The target was a response regulator from the Caulobacteraceae, or possibly a single domain of one. Its binding site combined a largely hydrophobic helical face with neighbouring loops.

The target had this sequence: MAVIAEEDVPSDPGRTLRVLAAEDHPVNRQVLTLLLGQVGIVPHIVEDGQQAVQAWRDGAVDGPWDLILMDVQMPVMDGPTAARLIREAERTGGCARVPIIALTANVMTHQLDDYRQAGMDGFVAKPIQVEALLSGIETALARRDAATPVARAAV

The starting design, an 87-residue helical minibinder, had this one: NARKLFIQLLEILQEVLEYLSEEDNEKLVKAQEKIENKEDQKEFAKFLKKIGEKYKEEYPDMPEFQELKDIAEELIKELEKELEENQ

Predicted structure:
């Protein structure tokens, strides 16, 4: 497969995606920052699921997140637990569903089903390949856009 | 091209992080913070080339350290070429 070209970036460079990422390992946080930087994305990175839930809540003030990249295994609060809390808060608060992509070394079928049941919309296998990361992001954003019909779908 | 090689370098780096000493991890963090342009990418690649050289002797069963060195060398060469063309 070809390396991701600049034109494959999910959004207009002048309207940068607001990406929240949760990753507990300090060097992995920086690798993720640099990989996303190669495709024009500057993430806000937090260190665990509790911080991810809090940053998602704070987004109501600073502007909603376009996407969450959520490591599955983290101390304090793991990714699936954080995803469930965000989904519950979205439902009770009437907020739009934010795309959540699991970052996981575990791609066994039952594990992927668990992530889906927690409310994660997709996954990217670790170690992260940039092509898979961008493909996962594009898929998640496309599902969001299809699931959030504007006036033309209401009749 | 240099962008593709830089991405490959970052992808391989993930596979070796747990084997690096705490001191080298701290140096890695500092090196990554300086990356703003192609010259910074070249200096980062030089750092990773040294990491590959240092650790391939300690972990001979891990081809990733040799691969890190080889990709870093190729990236340095390609970045030098691109910097000359853009100057």
């Amino acid at each position: 497969m070809a390396v991701i070209a600049e034109e494959d970036v999910p959004s207009d460079p002048g309207r940068t995606l607001r990406v929240l990422a949760a990753e507990d390992h300090p060097v992995n946080r920086q690798v993720l920052t640099l990989l996303l930087g190669q495709v024009g994305i500057v993430p806000h990175i937090v260190e665990d699921g509790q911080q991810a839930v809090q940053a998602w809540r704070d987004g109501a003030v600073d502007g909603p997140w376009d996407l969450i990249l959520m490591d599955v295994q983290m101390p304090v609060m793991d990714g699936p637990t954080a995803a469930r809390l965000i989904r519950e808060a979205e439902r009770t608060g009437g907020c739009a569903r934010v795309p959540i992509i699991a970052l996981t070394a575990n791609v066994m079928t039952h594990q992927l089903d668990d992530y889906r049941q927690a409310g994660m919309d997709g996954f990217v296998a670790k170690p992260i390949q940039v092509e898979a990361l961008l493909s996962g992001i594009e898929t998640a954003l496309a599902r969001r856009d299809a699931a959030t019909p504007v006036a033309r779908a209401a009749v | 091209n240099a962008r593709k090689l830089f991405i490959q370098l970052l992808e391989i780096l993930q596979e070796v992080l747990e084997y690096l000493s705490e001191e080298d991890n701290e140096k890695l963090v500092k090196a990554q913070e300086k990356i703003e342009n192609k010259e910074d990418q070249k200096e980062f690649a030089k750092f990773l080339k040294k990491i590959g050289e240092k650790y391939k002797e300690e972990y001979p069963d891990m081809p990733e350290f040799q691969e890190l060195k080889d990709i870093a060398e190729e990236l340095i060469k390609e970045l030098e070429k691109e910097l000359e063309e853009n100057q």

All structures and outcomes described here were computed predictions, judged at the interface, and none was measured.

The target's helix presented Val27, Val31 and Leu34 between two glutamines, Gln30 and Gln38, and a loop carrying Pro127, Ile128 and Gln129 lay alongside. The binder's first helix ran across both features, while its second met the stretch from Val27 to Leu34. Each round made two edits to the best design so far and was compared with it.

The first round paired Phe6Gln with Glu33Lys, and predicted binding fell steeply. The binder's Phe6 had rested against the target's Gln38, while its Glu33 only grazed the target's Gln30. The variant could not be placed reliably, so its contacts were unknown. Replacing a broad nonpolar ring with an amide may have removed useful packing, but the two edits were not separated. Both were discarded.

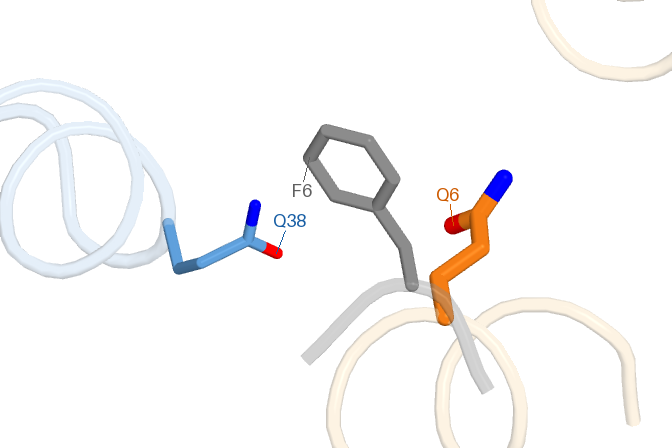
Phe6Gln beside the target's Gln38, with the old side chain in gray, the new one in orange and target residues in blue. The close-ups each come from a single predicted structure, whose polar contacts are dashed; the text follows the consensus of the predictions, so the two can differ.

When Arg3Val and Gln32Tyr were introduced, modelled binding declined sharply. The binder's Arg3 had donated a hydrogen bond to the backbone of the target's Gln38, and its Gln32 had lain against the target's Gln30 and Leu34. No dependable complex emerged. A valine side chain cannot form that bond, and tyrosine may have been too bulky, but the cause remained open. The starting design was retained.

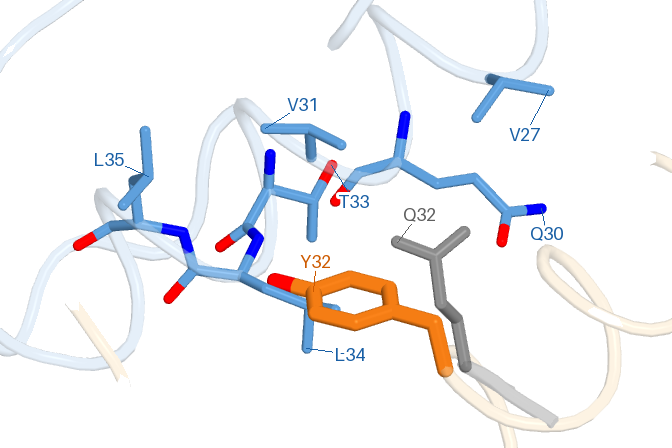
Gln32Tyr near the target's Gln30, Val31 and Leu34, with the variant laid onto the earlier design's pose.

The reading on Phe6Glu with Leu28Gln was a large expected loss of affinity. Both edits made nonpolar binder side chains polar, one facing the target's Gln38 and the other its Val27. The binding arrangement was again unresolved, and the pair was dropped. Polar groups pay a price for shedding water, which a partner such as valine cannot repay with hydrogen bonds.

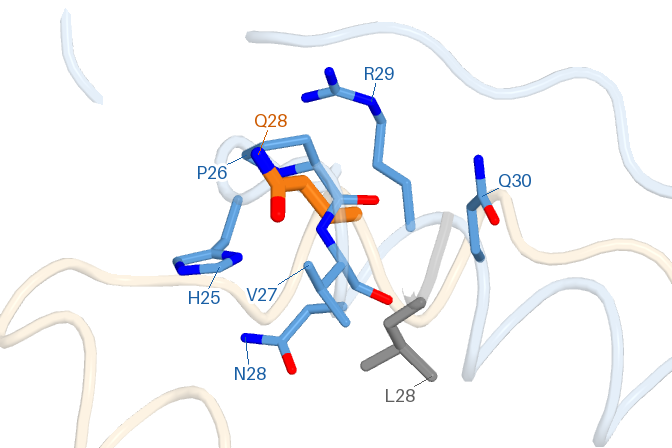
Leu28Gln near the target's Pro26, Val27 and Gln30, with the variant superimposed on the earlier design's pose.

Phe6Leu with Leu28Trp left predicted binding about where it was. The binder's Leu6 still lay against Gln38, and its Trp28 reached beyond Val27 to the target's Gln30 and Val31. Nearby, the binder's Gln32 gained a backbone hydrogen bond with Gln30 but lost contact with Leu34. Both positions seemed to tolerate these nonpolar replacements, though with no net gain the pair was not kept.

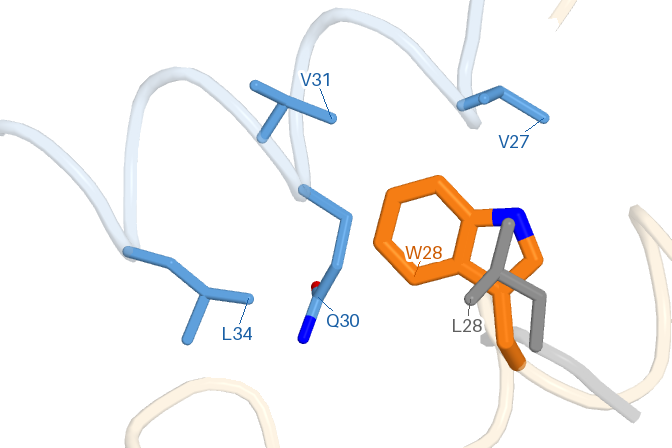
Leu28Trp among the target's Val27, Gln30, Val31 and Leu34.

When Leu17Val and Asp40Gly were introduced, modelled binding improved. Leu17, on the binder's first helix, had touched the target's Val27, and the shorter valine touched His25 as well. Position 40, on the third helix, had no lasting target contact before or after. A closer fit of the compact valine was a plausible explanation, although an indirect effect of the glycine could not be excluded. Both edits were carried forward.

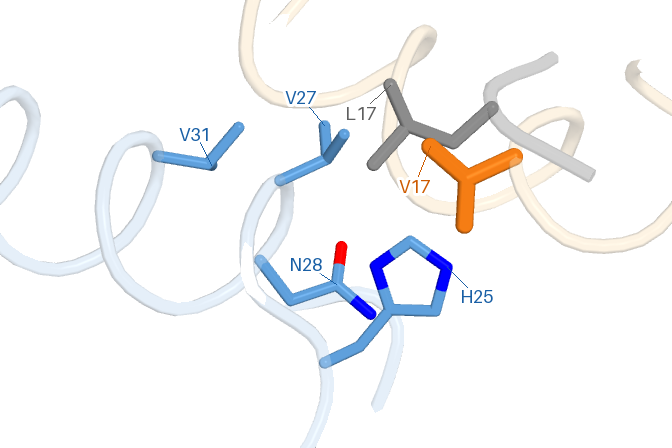
Leu17Val beside the target's His25, Val27, Asn28 and Val31.

The verdict on Leu10Pro with Asn25Ala was a large predicted loss. The binder's Leu10 had by now been nestled against the target's Val31, Leu34 and Leu35, and proline lost Val31. Ala25 only brushed the target's His25 and Val27, where asparagine had sat against Val27. The binder's Gln32 gained a hydrogen bond to Gln30, but its Arg3 lost the bond to Gln38's backbone and its Ile7 left Val130. Proline lacks the amide hydrogen that a helix needs, so distortion of the first helix could explain these distant losses. Neither edit was kept.

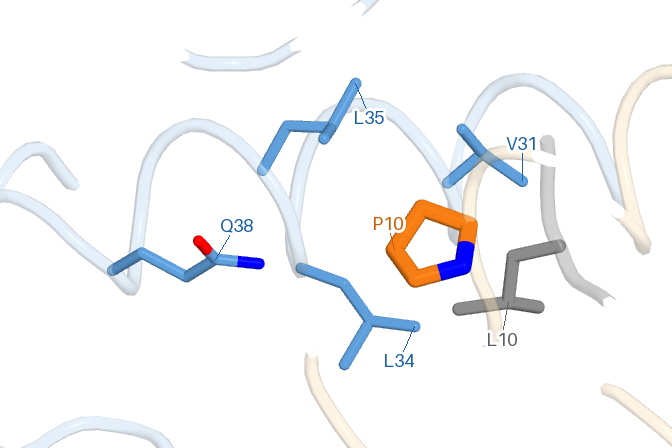
Leu10Pro facing the target's Val31, Leu34, Leu35 and Gln38.

Glu15Arg together with Asn25Phe weakened computed binding. Arginine stayed against the target's Pro127, as glutamate had. Phe25, on the binder's second helix, added the target's Pro26 to the existing contact with Val27, but the binder's Val29 lost both of those partners. The ring appeared to displace a neighbour that had already covered this patch, and the pair was set aside.

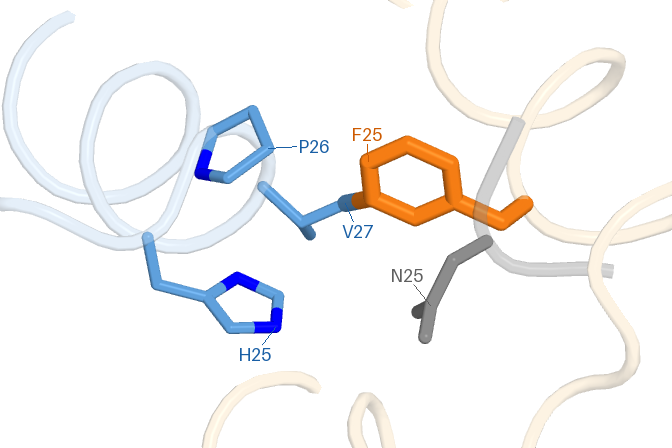
Asn25Phe next to the target's His25, Pro26 and Val27.

When Leu13Phe and Gln14Leu were introduced, predicted binding dropped severely. The binder's Gln14 had lain against the target's Val31, Pro127 and Ile128 and formed a hydrogen bond to the Ile128 backbone. Leucine touched only Asn28 and Val31, abandoning the loop. Phe13 kept its predecessor's contacts with Val27 and Val31, although the binder's Leu28 lost Val27. The missing link to the loop was the likeliest cause, since an exposed backbone group needs a polar partner. The variant was discarded.

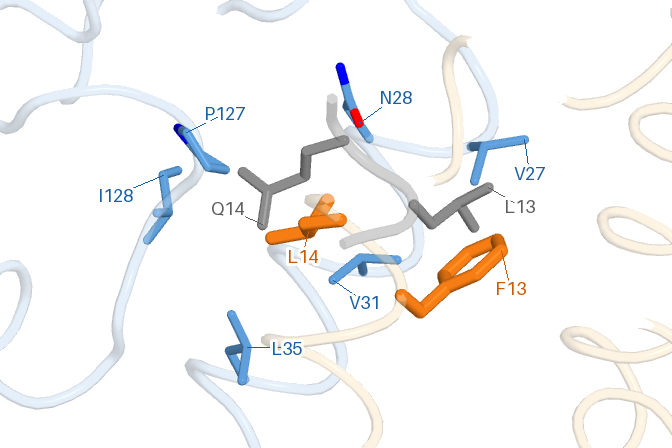
Gln14Leu and Leu13Phe with the target's Val27, Asn28, Val31, Pro127 and Ile128.

For Arg3Glu with Leu28Met, the prediction was no real difference in affinity. The binder's Arg3 had formed hydrogen bonds to both the backbone and side chain of Gln38, whereas glutamate hardly reached it. Methionine took over leucine's contact with the target's Val27. Those hydrogen bonds thus seemed dispensable at this stage, perhaps because water competes well at an interface's rim, unless methionine offset their loss. The best design so far was unchanged.

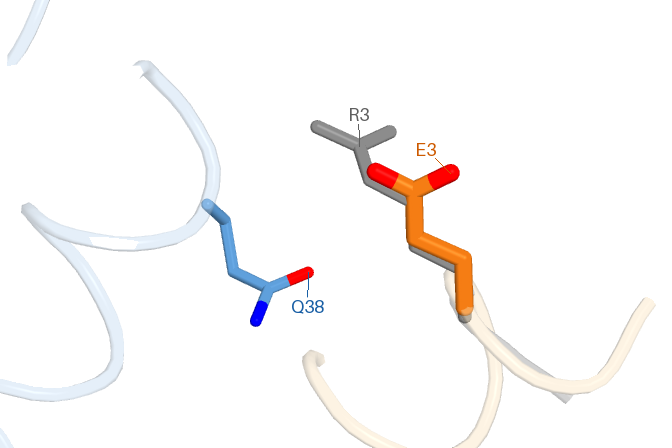
Arg3Glu beside the target's Gln38.

Asn25Ser with Glu33Asp also made little difference to modelled binding. The binder's Ser25 retained only a glancing contact with Val27, while its Asp33 formed a hydrogen bond to the target's Gln30, which glutamate had merely skimmed. A small loss and a small gain may have cancelled, or neither may have mattered much. The edits were not adopted.

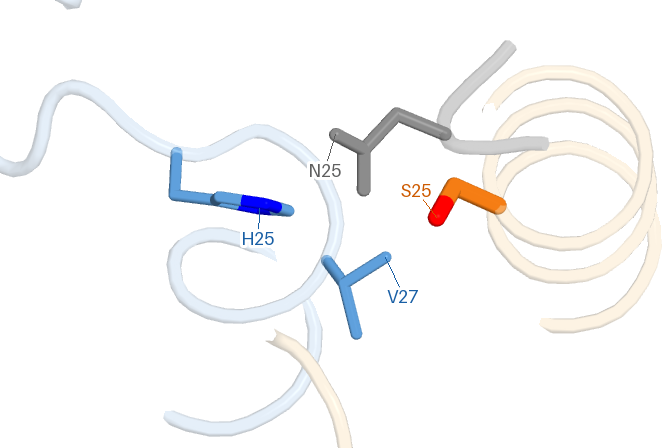
Asn25Ser near the target's His25 and Val27.

When Leu10Pro was introduced with Leu28Ile, expected affinity fell a long way. This time proline kept the target's Val31 and Leu34 but lost Leu35. The binder's Leu13 came away from Val31 and its Phe6 picked up Leu34, while Ile28 preserved the contact with Val27. Two proline variants had now fared badly with different partner edits, which pointed to a need for an intact helix and a full hydrophobic side chain at position 10. This pair too was dropped.

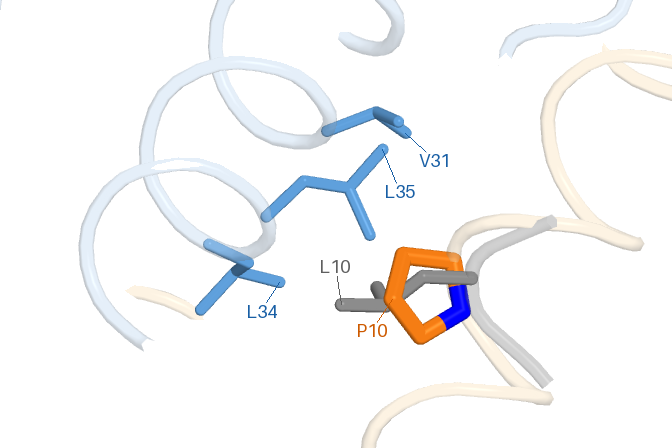
Leu10Pro opposite the target's Val31, Leu34 and Leu35.

The reading on Phe6Asn with Glu15Val was a heavy loss of predicted affinity. The binder's Asn6 scarcely met the target's Gln38, whereas Val15 remained against Pro127. The visible damage therefore lay at position 6, where all three polar replacements had accompanied large losses. Its nonpolar bulk probably mattered, even opposite a glutamine, whose methylene groups and flat amide offer a packing surface. Neither edit was retained.

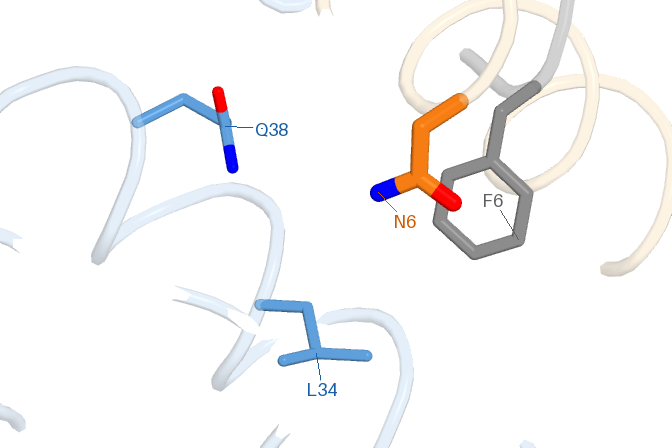
Phe6Asn near the target's Leu34 and Gln38.

Leu13Phe combined with Asn25Phe reduced computed binding. The binder's Phe13 held on to Val27 and Val31, and its Phe25 spread over the target's His25, Pro26 and Val27. Once more the binder's Val29 lost Pro26 and Val27, strengthening the case that a ring at position 25 crowded it out. The variant was set aside, but its milder decline suggested that Gln14Leu had done much of the harm in the earlier pairing with Leu13Phe.

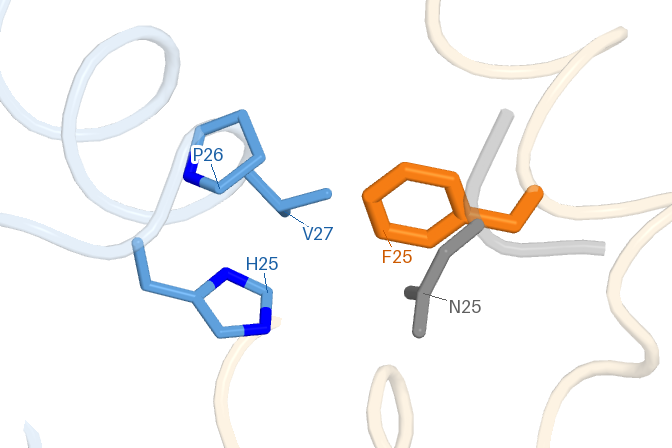
Asn25Phe against the target's His25, Pro26 and Val27.

When Gln14Phe and Val29Trp were introduced, modelled binding deteriorated greatly. No credible placement of the binder was found, and the pair was discarded. Phenylalanine could not supply Gln14's hydrogen bond to the target's Ile128, and tryptophan was far larger than the valine that had fitted against the target's Pro26 and Val27. Either change might have been enough.

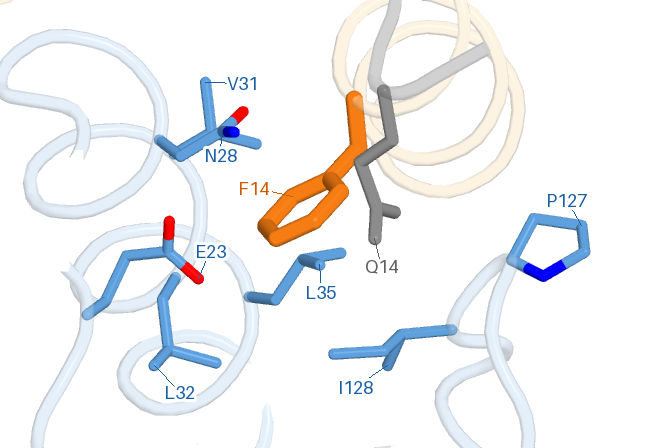
Gln14Phe among the target's Asn28, Val31, Leu35, Pro127 and Ile128.

The assessment of Ile7Val with Leu10Arg was a large fall in expected affinity. The binder's Ile7 had touched the target's Gln38 and Val130, and its Leu10 had covered Val31, Leu34 and Leu35. The variant's position was too uncertain to reveal new contacts. Driving a charge into that hydrophobic patch seemed a greater liability than trimming one carbon from isoleucine, though this was not tested separately. Both edits were dropped.

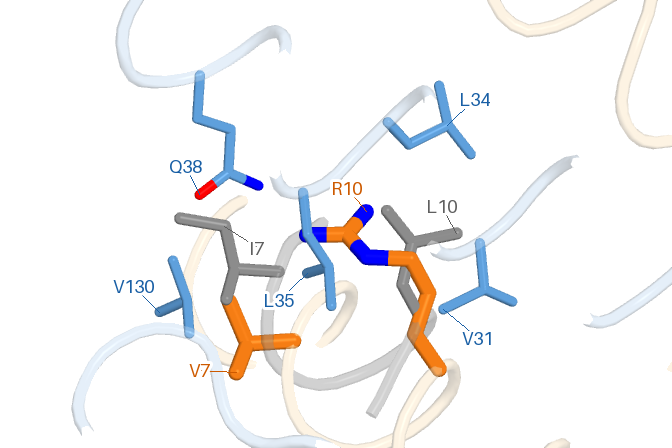
Leu10Arg and Ile7Val with the target's Val31, Leu34, Leu35, Gln38 and Val130.

Glu15Thr with Leu68Ile strengthened predicted binding. The binder's Thr15 lay against the target's Pro127 just as glutamate had, and position 68, on the fourth helix, made no persistent target contact in either form. The contacts did not explain the gain. Arginine and valine had reached Pro127 too, in variants that fared worse, so that contact alone was no guide. Both edits joined the best design so far.

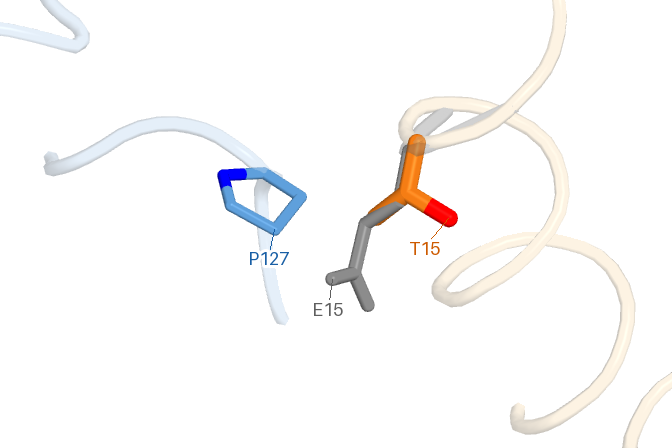
Glu15Thr beside the target's Pro127.

When Phe6Ile and Gln14Ile were introduced, computed binding declined steeply. The complex could not be modelled with any certainty, and the pair was not kept. Since leucine had been tolerated at the binder's position 6, suspicion fell mainly on position 14, where a third nonpolar replacement had removed the group that bonded to the target's Ile128. Isoleucine's branched shape might also have fitted poorly against Gln38.

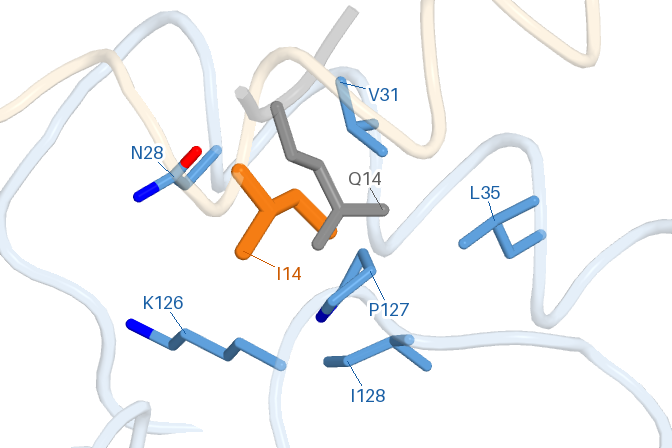
Gln14Ile near the target's Val31, Leu35, Pro127 and Ile128.

The reading on Glu33Lys with Gln41Val was a predicted gain in affinity. The binder's Lys33 settled against the target's Gln30, which glutamate had only grazed. On the third helix, Val41 met the target's Ile4, where glutamine had lacked a steady partner. The binder's Arg3 also gained contact with Ile4 and a salt bridge to the target's Glu6. Engaging this N-terminal segment plausibly helped, though the credit could not be divided. Both edits were kept, and lysine's presence here suggested that Phe6Gln had been the liability in the first round.

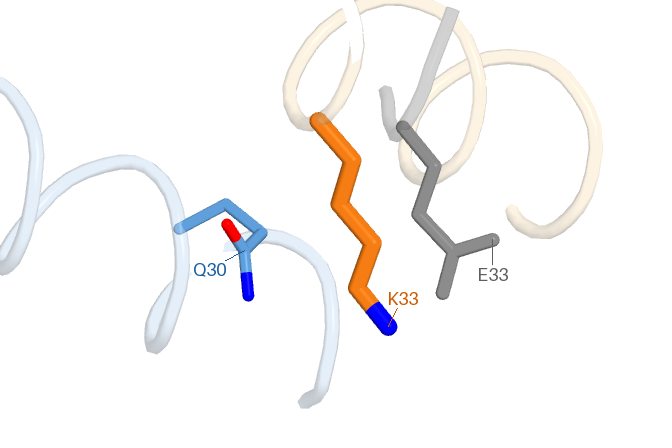
Glu33Lys beside the target's Gln30.

That variant was the best design overall. It carried Glu15Thr, Leu17Val, Glu33Lys, Asp40Gly, Gln41Val and Leu68Ile, and was predicted to bind far better than the starting design, through an interface modelled with confidence.

Its sequence was: NARKLFIQLLEILQTVVEYLSEEDNEKLVKAQKKIENKEGVKEFAKFLKKIGEKYKEEYPDMPEFQEIKDIAEELIKELEKELEENQ

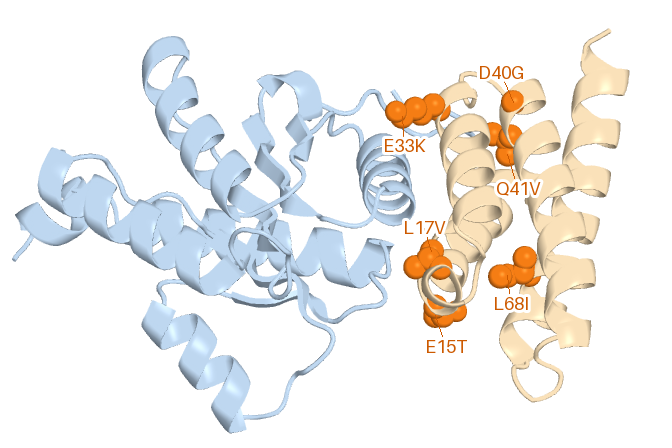
The whole final complex, with the target in pale blue, the binder in pale orange and side chains that differ from the start as orange spheres.

For this target, the predictions favored an unbroken first helix carrying three main features: a leucine at position 10 over the target's Val31, Leu34 and Leu35, a glutamine at 14 bonded to the backbone of Ile128, and phenylalanine or leucine at 6 against Gln38. The binder's Ile7 and Glu11 supported these at the target's Val130. Around the target's Val27, the favored arrangement was a nonpolar cluster of Leu13, compact valines at 17 and 29, and a hydrophobic residue of flexible size at 28, with asparagine or serine at 25. At the rim, the best design placed Thr15 on Pro127, Gln32 and Lys33 on Gln30, and Val41 and Arg3 on the N-terminal segment, although none of these was tested alone. The predictions weighed against proline or arginine at position 10, nonpolar replacements at 14, polar residues at 6, and an aromatic ring at 25 that gained contacts at its neighbour's expense.